# Mutations in a nanobody against a Symbiobacterium nitrate reductase component

Target, a nitrate reductase component from Symbiobacterium: MVISGLVFQCDPARVEAVAARLAGVPGLSDITPGGRPGYLVGVLESPGTEASVRTLDHLRAIPGVYSVLPAYIQSVEEDRT

Starting nanobody, numbered sequentially along the chain: QVQLQESGGGLEQPGGSLRLSCATSGVISSLNLIGWYRQAPGKQRELVATFASTGSTNYADFVEGRFTISRDNAKNTVYLQMNGLRPEDTAVYYCHAFSFNFGTLTLGRYWGQGTQVTVSS

Backbone model:
Amino acid sequence: MVISGLVFQCDPARVEAVAARLAGVPGLSDITPGGRPGYLVGVLESPGTEASVRTLDHLRAIPGVYSVLPAYIQSVEEDRT
Amino acid sequence: QVQLQESGGGLEQPGGSLRLSCATSGVISSLNLIGWYRQAPGKQRELVATFASTGSTNYADFVEGRFTISRDNAKNTVYLQMNGLRPEDTAVYYCHAFSFNFGTLTLGRYWGQGTQVTVSS
Repeated sequence: MVISGLVFQCDPARVEAVAARLAGVPGLSDITPGGRPGYLVGVLESPGTEASVRTLDHLRAIPGVYSVLPAYIQSVEEDRT
Repeated sequence: QVQLQESGGGLEQPGGSLRLSCATSGVISSLNLIGWYRQAPGKQRELVATFASTGSTNYADFVEGRFTISRDNAKNTVYLQMNGLRPEDTAVYYCHAFSFNFGTLTLGRYWGQGTQVTVSS
């Protein structure tokens, strides 16, 4: 399981439509506005690195998405117990 | 680090109500997203409801207007009001938070320990 933080830079006029499209992508969660116009952030969980790369390629092709930056960061997920 | 503590779970009859609470150790309004997931035995964890930093709320389709998420910034607490409970709502409910800092590119993802909700069949 590969877990990646993602930053989406989108056309501000289409960001709502992009967010709706992202809700249907397997492995994406926590999609929310990034705090700047046109930005979304989220988490991608994939079975492995190859699957992660394939998903990123598809995300970058979504109309209205200008870029997808994989911002994997020092923060870690806490236990769910 | 943000710590999350759920409360308010319990046993209820079909059609009944429960209010779940999640207290946070930090400033709740600074989180990009806070909300609720649930996991029934033998099933995958699934989203229930979220409250974004912008004030926007989102609900899974199965909620069908029965649950309401709300946030109290002064108490650093998020709530899930659960009405019209059904046996299929039986699960452990987890508080979840997500934060992202543009300046440091720091991602935080946090979970509580869960509170059991049981709706008798």

All structures and binding outcomes described here come from computation, not experiment.

## G108S

The binder bearing G108S is predicted to stick to the target better than the starting design. Its CDR3 residue Gly108 makes no stable contact, whereas serine supplies a hydroxyl and hydrogen-bonds to target Gln74. The binder's Thr106 also comes to rest against Gln74. This variant becomes the working design.

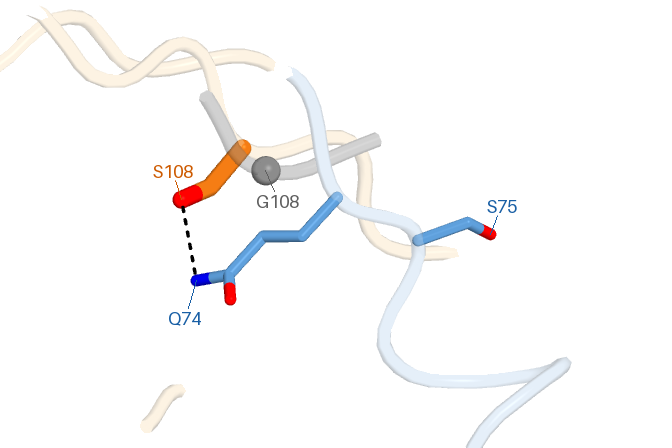
G108S beside target Gln74 and Ser75, with the old side chain gray, the new one orange and target residues blue. Here and below, any dashes link polar atoms that lie close in one sampled model; the text counts only contacts that most of the models share.

## F100K and F102Y

The F100K/F102Y variant is predicted to engage the target far less strongly than the working design. In CDR3, Phe100 lies against target Val7 and Val41, and Phe102 against Gly34, Gly35, Arg36 and Tyr39. The variant has no reliable pose, plausibly because a charged lysine suits the valines poorly. Both mutations are discarded.

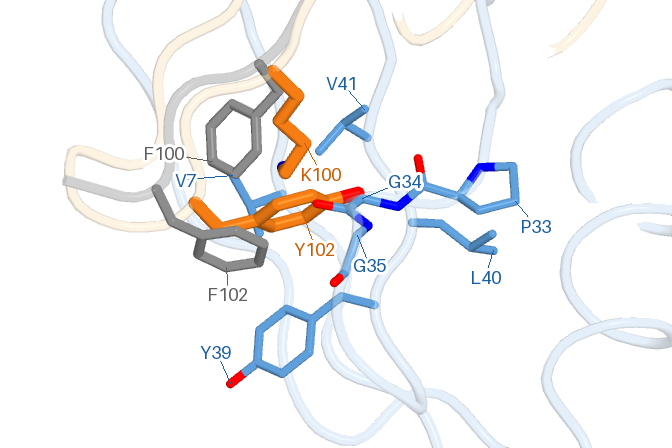
F100K and F102Y, overlaid on the earlier pose, near target Val7, Gly34, Tyr39 and Val41.

## L107R and R109G

Two CDR3 mutations are made, L107R and R109G, and the predicted outcome is a steep decline. Leu107 normally contacts target Gly5, Val41, Ala71 and Ile73, while Arg109 forms salt bridges with target Asp30 and Glu45. Their backbones pair with the target strand at Tyr72, Gln74 and Val76. The variant cannot be placed with confidence and is dropped. Charge in a nonpolar site and a flexible glycine in the paired segment could each be responsible.

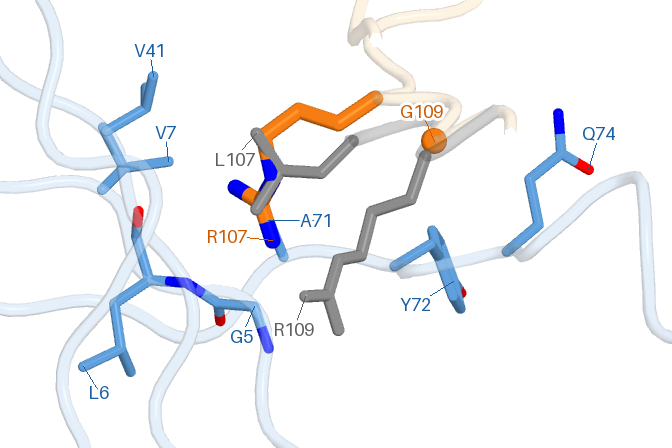
L107R and R109G, overlaid on the earlier pose, near target Gly5, Val41, Tyr72 and Gln74.

## F102Y

Relative to the working design, F102Y weakens the predicted association. It adds only a hydroxyl to the ring lying against target Gly34 to Arg36 and Tyr39, yet leaves no dependable pose to show why. The loss is smaller than with F100K included, suggesting that the lysine does harm of its own. Phe102 stays.

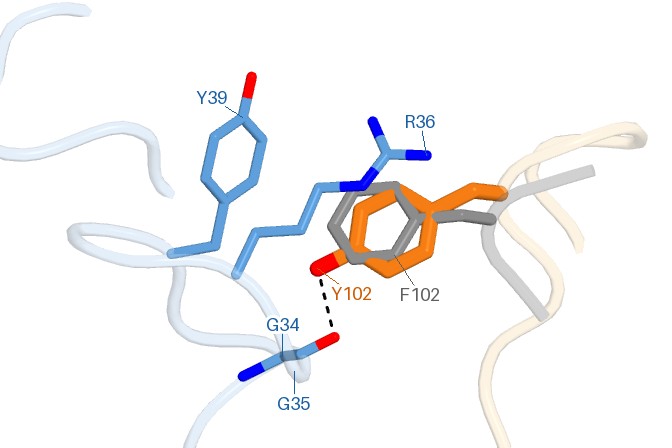
F102Y beside target Gly34, Gly35, Arg36 and Tyr39.

## L105F and S108T

The binder bearing L105F and S108T is expected to stick better than the working design. In CDR3, Leu105 offers only backbone bonding to target Tyr72. Phenylalanine keeps this and reaches a hydrophobic patch of target Val7, Leu69, Pro70 and Ala71. Thr108, a methyl group larger than serine, retains the hydrogen bond to target Gln74 and adds packing against it.

The binder's Trp111 also gains backbone bonds to target Val76 and Glu78, as does its Leu4 to Glu78. Both mutations are carried forward, though their separate contributions are unknown.

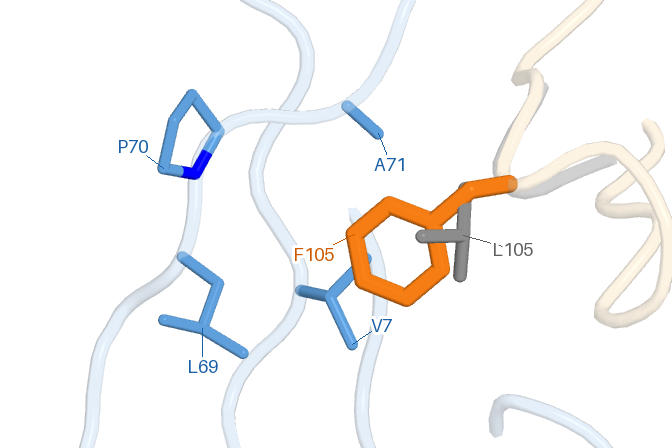
L105F beside target Val7, Leu69, Pro70 and Ala71.

## F105L and T108L

The F105L/T108L variant engages the target far less strongly in the prediction. Leu105 gives up the hydrophobic patch, and Leu108 still touches target Gln74 but has no hydroxyl to bond with it. The binder's Thr106 loses its own contact with Gln74. New packing elsewhere evidently fails to compensate, and the working design is unchanged.

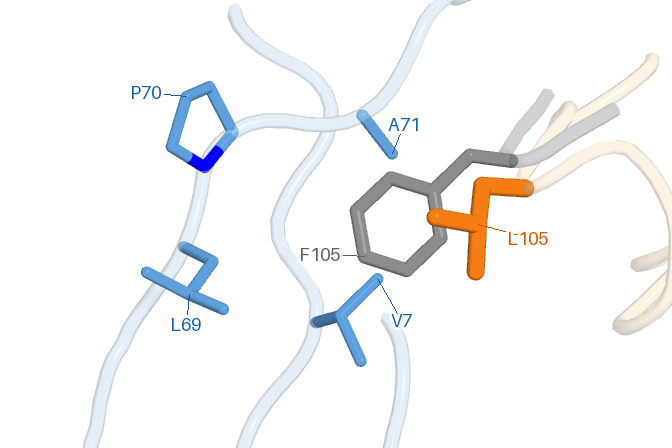
F105L beside target Val7, Leu69, Pro70 and Ala71.

## T108S and Y110H

With T108S and Y110H, the computed outcome is a decline. Ser108 keeps the hydrogen bond to target Gln74 but loses threonine's packing. Next along CDR3 but one, His110 contacts target Val76 as tyrosine does, with a smaller, more polar ring. Either mutation might reduce nonpolar contact, and neither is kept.

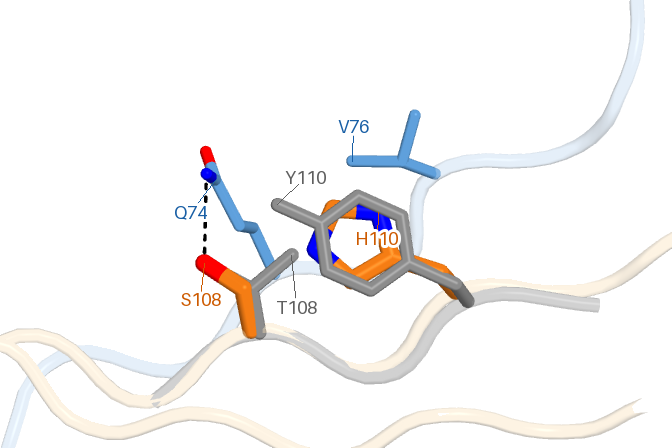
T108S and Y110H beside target Gln74 and Val76.

## H96F and L107I

Together, H96F and L107I greatly weaken the predicted association. Phenylalanine cannot reproduce the hydrogen bond from CDR3 His96 to target Asp30. Isoleucine branches closer to the backbone than Leu107 and may fit poorly against target Gly5 and Val41. No credible pose emerges to distinguish these explanations, and the pair is rejected.

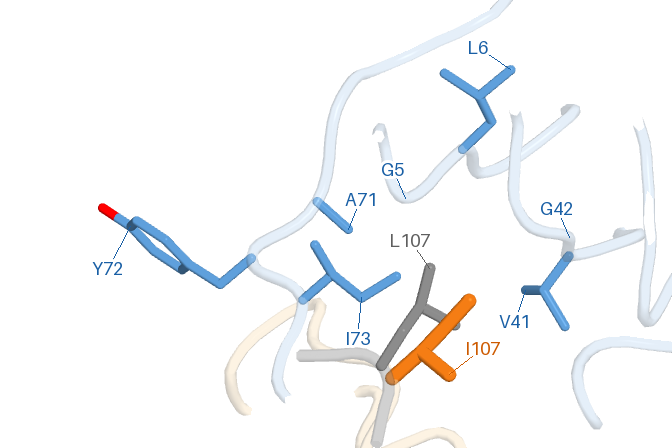
L107I, overlaid on the earlier pose, near target Gly5, Val41, Ala71 and Ile73.

## F98L

The binder bearing F98L is predicted to stick better than the working design. Phe98, in CDR3, presses against target Asp30, Thr32 and Val41 to Val43, whereas the smaller leucine only grazes this surface. The binder's Leu107 also loses contact with target Gly5 and Ala71. These thinner contacts do not explain the gain, although relief of crowding is possible. Leu98 joins the working design.

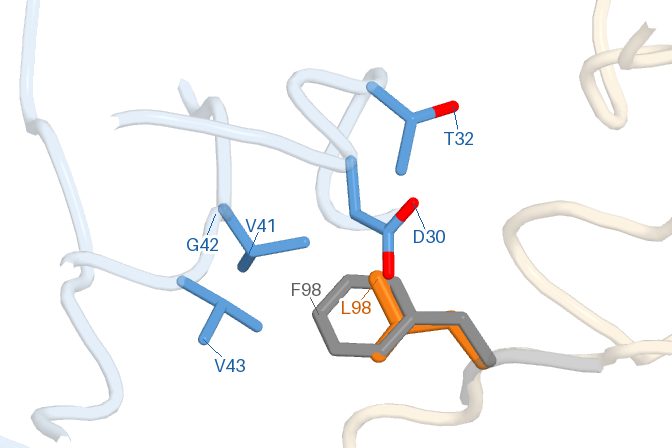
F98L beside target Asp30, Thr32, Val41, Gly42 and Val43.

## F102Y and T104V

The F102Y/T104V variant is predicted to engage the target about as strongly as the working design. Tyr102 hydrogen-bonds to the backbone of target Gly34 and stays against Arg36 and Tyr39, but loses Gly35. At CDR3 position 104, valine merely brushes target Tyr72, as threonine does. The earlier cost of F102Y thus appears to depend on the surrounding sequence. Neither mutation is adopted.

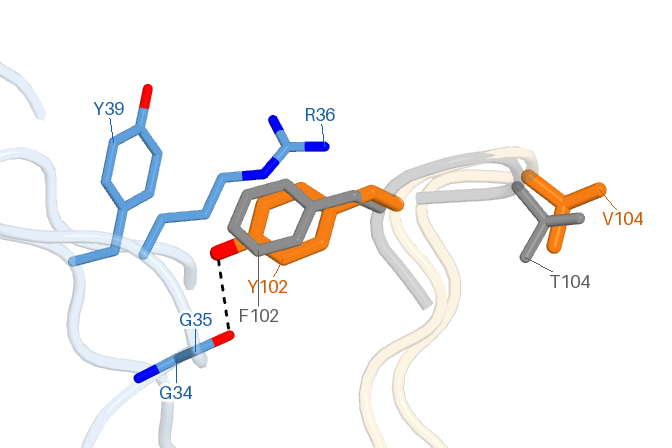
F102Y and T104V, with target Gly34, Gly35, Arg36 and Tyr39.

## T106P and R109G

When T106P and R109G are introduced, the predicted outcome is a large decline. Thr106 rests on target Tyr72 and Gln74, and Arg109 provides salt bridges, packing on target Val43 and backbone pairing. Proline and glycine both tend to destabilize strands, which may explain why no trustworthy pose is found. The working design stands.

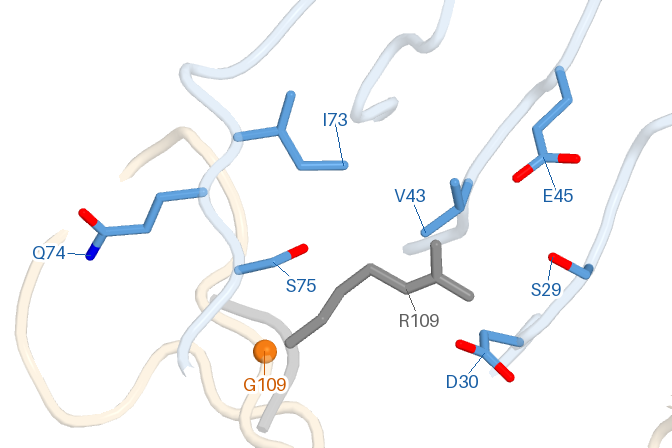
R109G, overlaid on the earlier pose, near target Asp30, Val43, Glu45 and Gln74.

## L33R and F105L

Relative to the working design, L33R with F105L sharply weakens the modelled association. In CDR1, Arg33 preserves leucine's contacts with target Asp30 and Thr32 and adds a salt bridge to Asp30. Leu105, however, again vacates the hydrophobic patch. Its presence in both this design and F105L/T108L points to the lost ring, though arginine may also carry a cost. Both mutations are set aside.

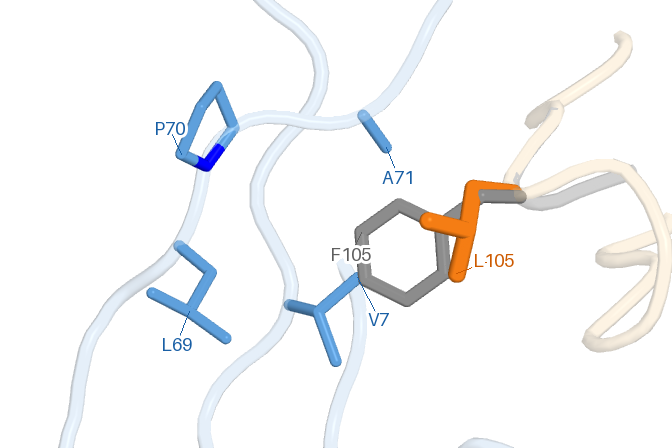
F105L beside target Val7, Leu69, Pro70 and Ala71.

## L107R and R109I

The binder bearing L107R and R109I is expected to stick far worse than the working design. Arginine replaces the leucine against target Val41, and isoleucine removes the salt bridges to target Asp30 and Glu45. As with the previous L107R design, the pose is unresolved, consistent with charge being unwelcome at 107. The effect of Ile109 cannot be separated, and neither is retained.

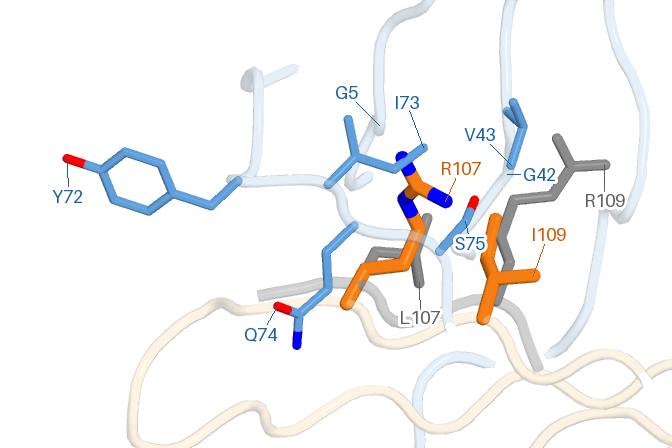
L107R and R109I, overlaid on the earlier pose, near target Gly5, Val43, Ile73 and Ser75.

## F102W and R109L

The F102W/R109L variant is predicted to engage the target more strongly than the working design. Trp102 hydrogen-bonds to the backbone of target Gly34, while the binder's Asn32 loses its bond there. The new ring keeps contact with target Arg36 and Tyr39.

Leu109 gives up the salt bridges but preserves the backbone pairing and extends its packing from target Val43 to Ile73 and Ser75. The charge therefore seems dispensable, at least in this combination. Both mutations are carried forward, with the credit undivided.

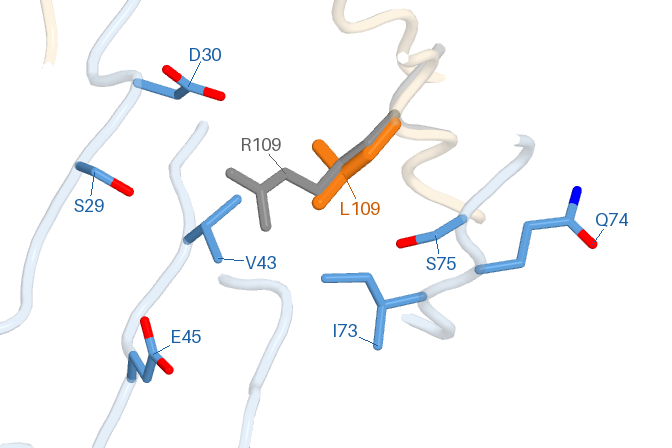
R109L among target Asp30, Val43, Glu45, Ile73 and Ser75.

## L107T

A single mutation is made, L107T, and predicted binding declines steeply. Leu107 sits against target Gly5 and Val41 while its backbone bonds to Tyr72 and Gln74. With threonine, no convincing pose remains. Since threonine readily forms strands, its shorter, more polar side chain is the likelier cause. Leucine is retained.

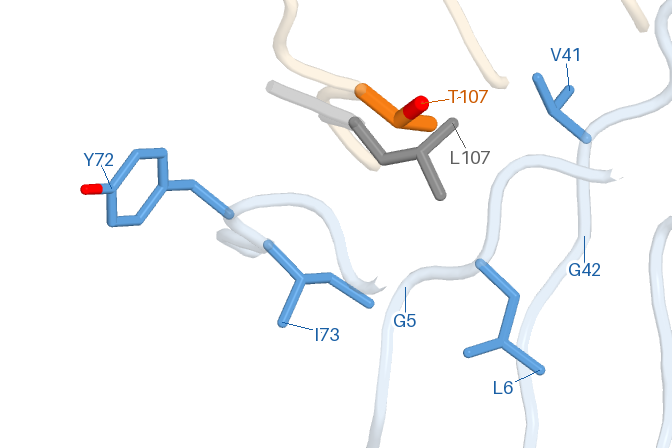
L107T, overlaid on the earlier pose, near target Gly5, Val41, Tyr72 and Ile73.

## L107W and Y110R

Compared with the working design, L107W with Y110R greatly weakens the predicted association. Trp107 spreads across target Gly5, Leu6, Val41 to Val43 and Ala71, but leucine's backbone bonds to Tyr72 and Gln74 are gone and the binder adopts a different pose. Arg110 loses tyrosine's contact with target Val76. The bulky indole may push the paired strands apart, though it is not tested alone. The pair is discarded.

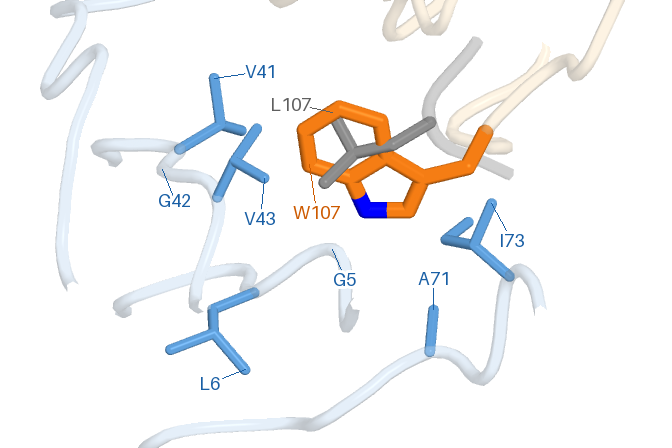
L107W among target Gly5, Leu6, Val41, Val43 and Ala71.

## What the target wants from a binder

The best design carries F98L, F102W, L105F, G108T and R109L. It has a confidently modelled interface and is predicted to bind far better than the start.

Final sequence: QVQLQESGGGLEQPGGSLRLSCATSGVISSLNLIGWYRQAPGKQRELVATFASTGSTNYADFVEGRFTISRDNAKNTVYLQMNGLRPEDTAVYYCHALSFNWGTFTLTLYWGQGTQVTVSS

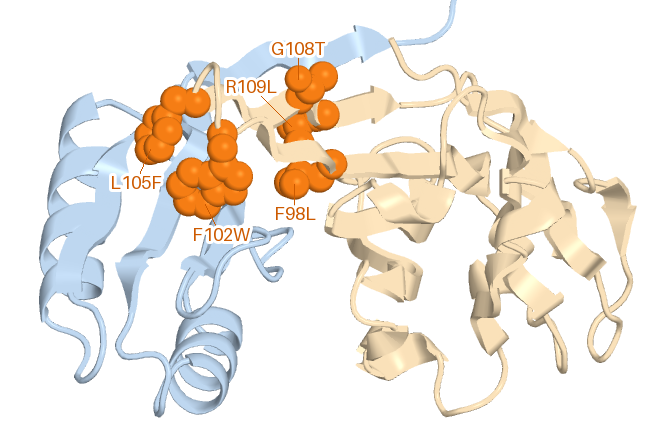
The final complex, with the target pale blue, the binder pale orange and side chains that differ from the start as orange spheres.

The predictions favor a CDR3 whose backbone pairs with the target strand at Tyr72, Gln74 and Val76, with side chains fitted to the adjoining surface. On the binder, this means phenylalanine at 105 for the patch around target Leu69, leucine at 107 against target Val41, and a small hydroxyl residue, preferably threonine, at 108 for target Gln74. Leucine at 109 with tryptophan at 102 is favored over arginine with phenylalanine, and leucine is preferred to phenylalanine at 98. The best design also keeps His96 bonded to target Asp30, Phe100 against target Val7 and Val41, and Tyr110 against target Val76.

The predictions disfavor every replacement tried for the binder's Leu107, although only threonine is tested alone. Combinations that remove the ring at 105, put lysine at 100, or place proline at 106 or glycine at 109 also fare poorly. An added salt bridge or a larger contact surface appears to offer little if it comes at the expense of hydrophobic fit or backbone pairing.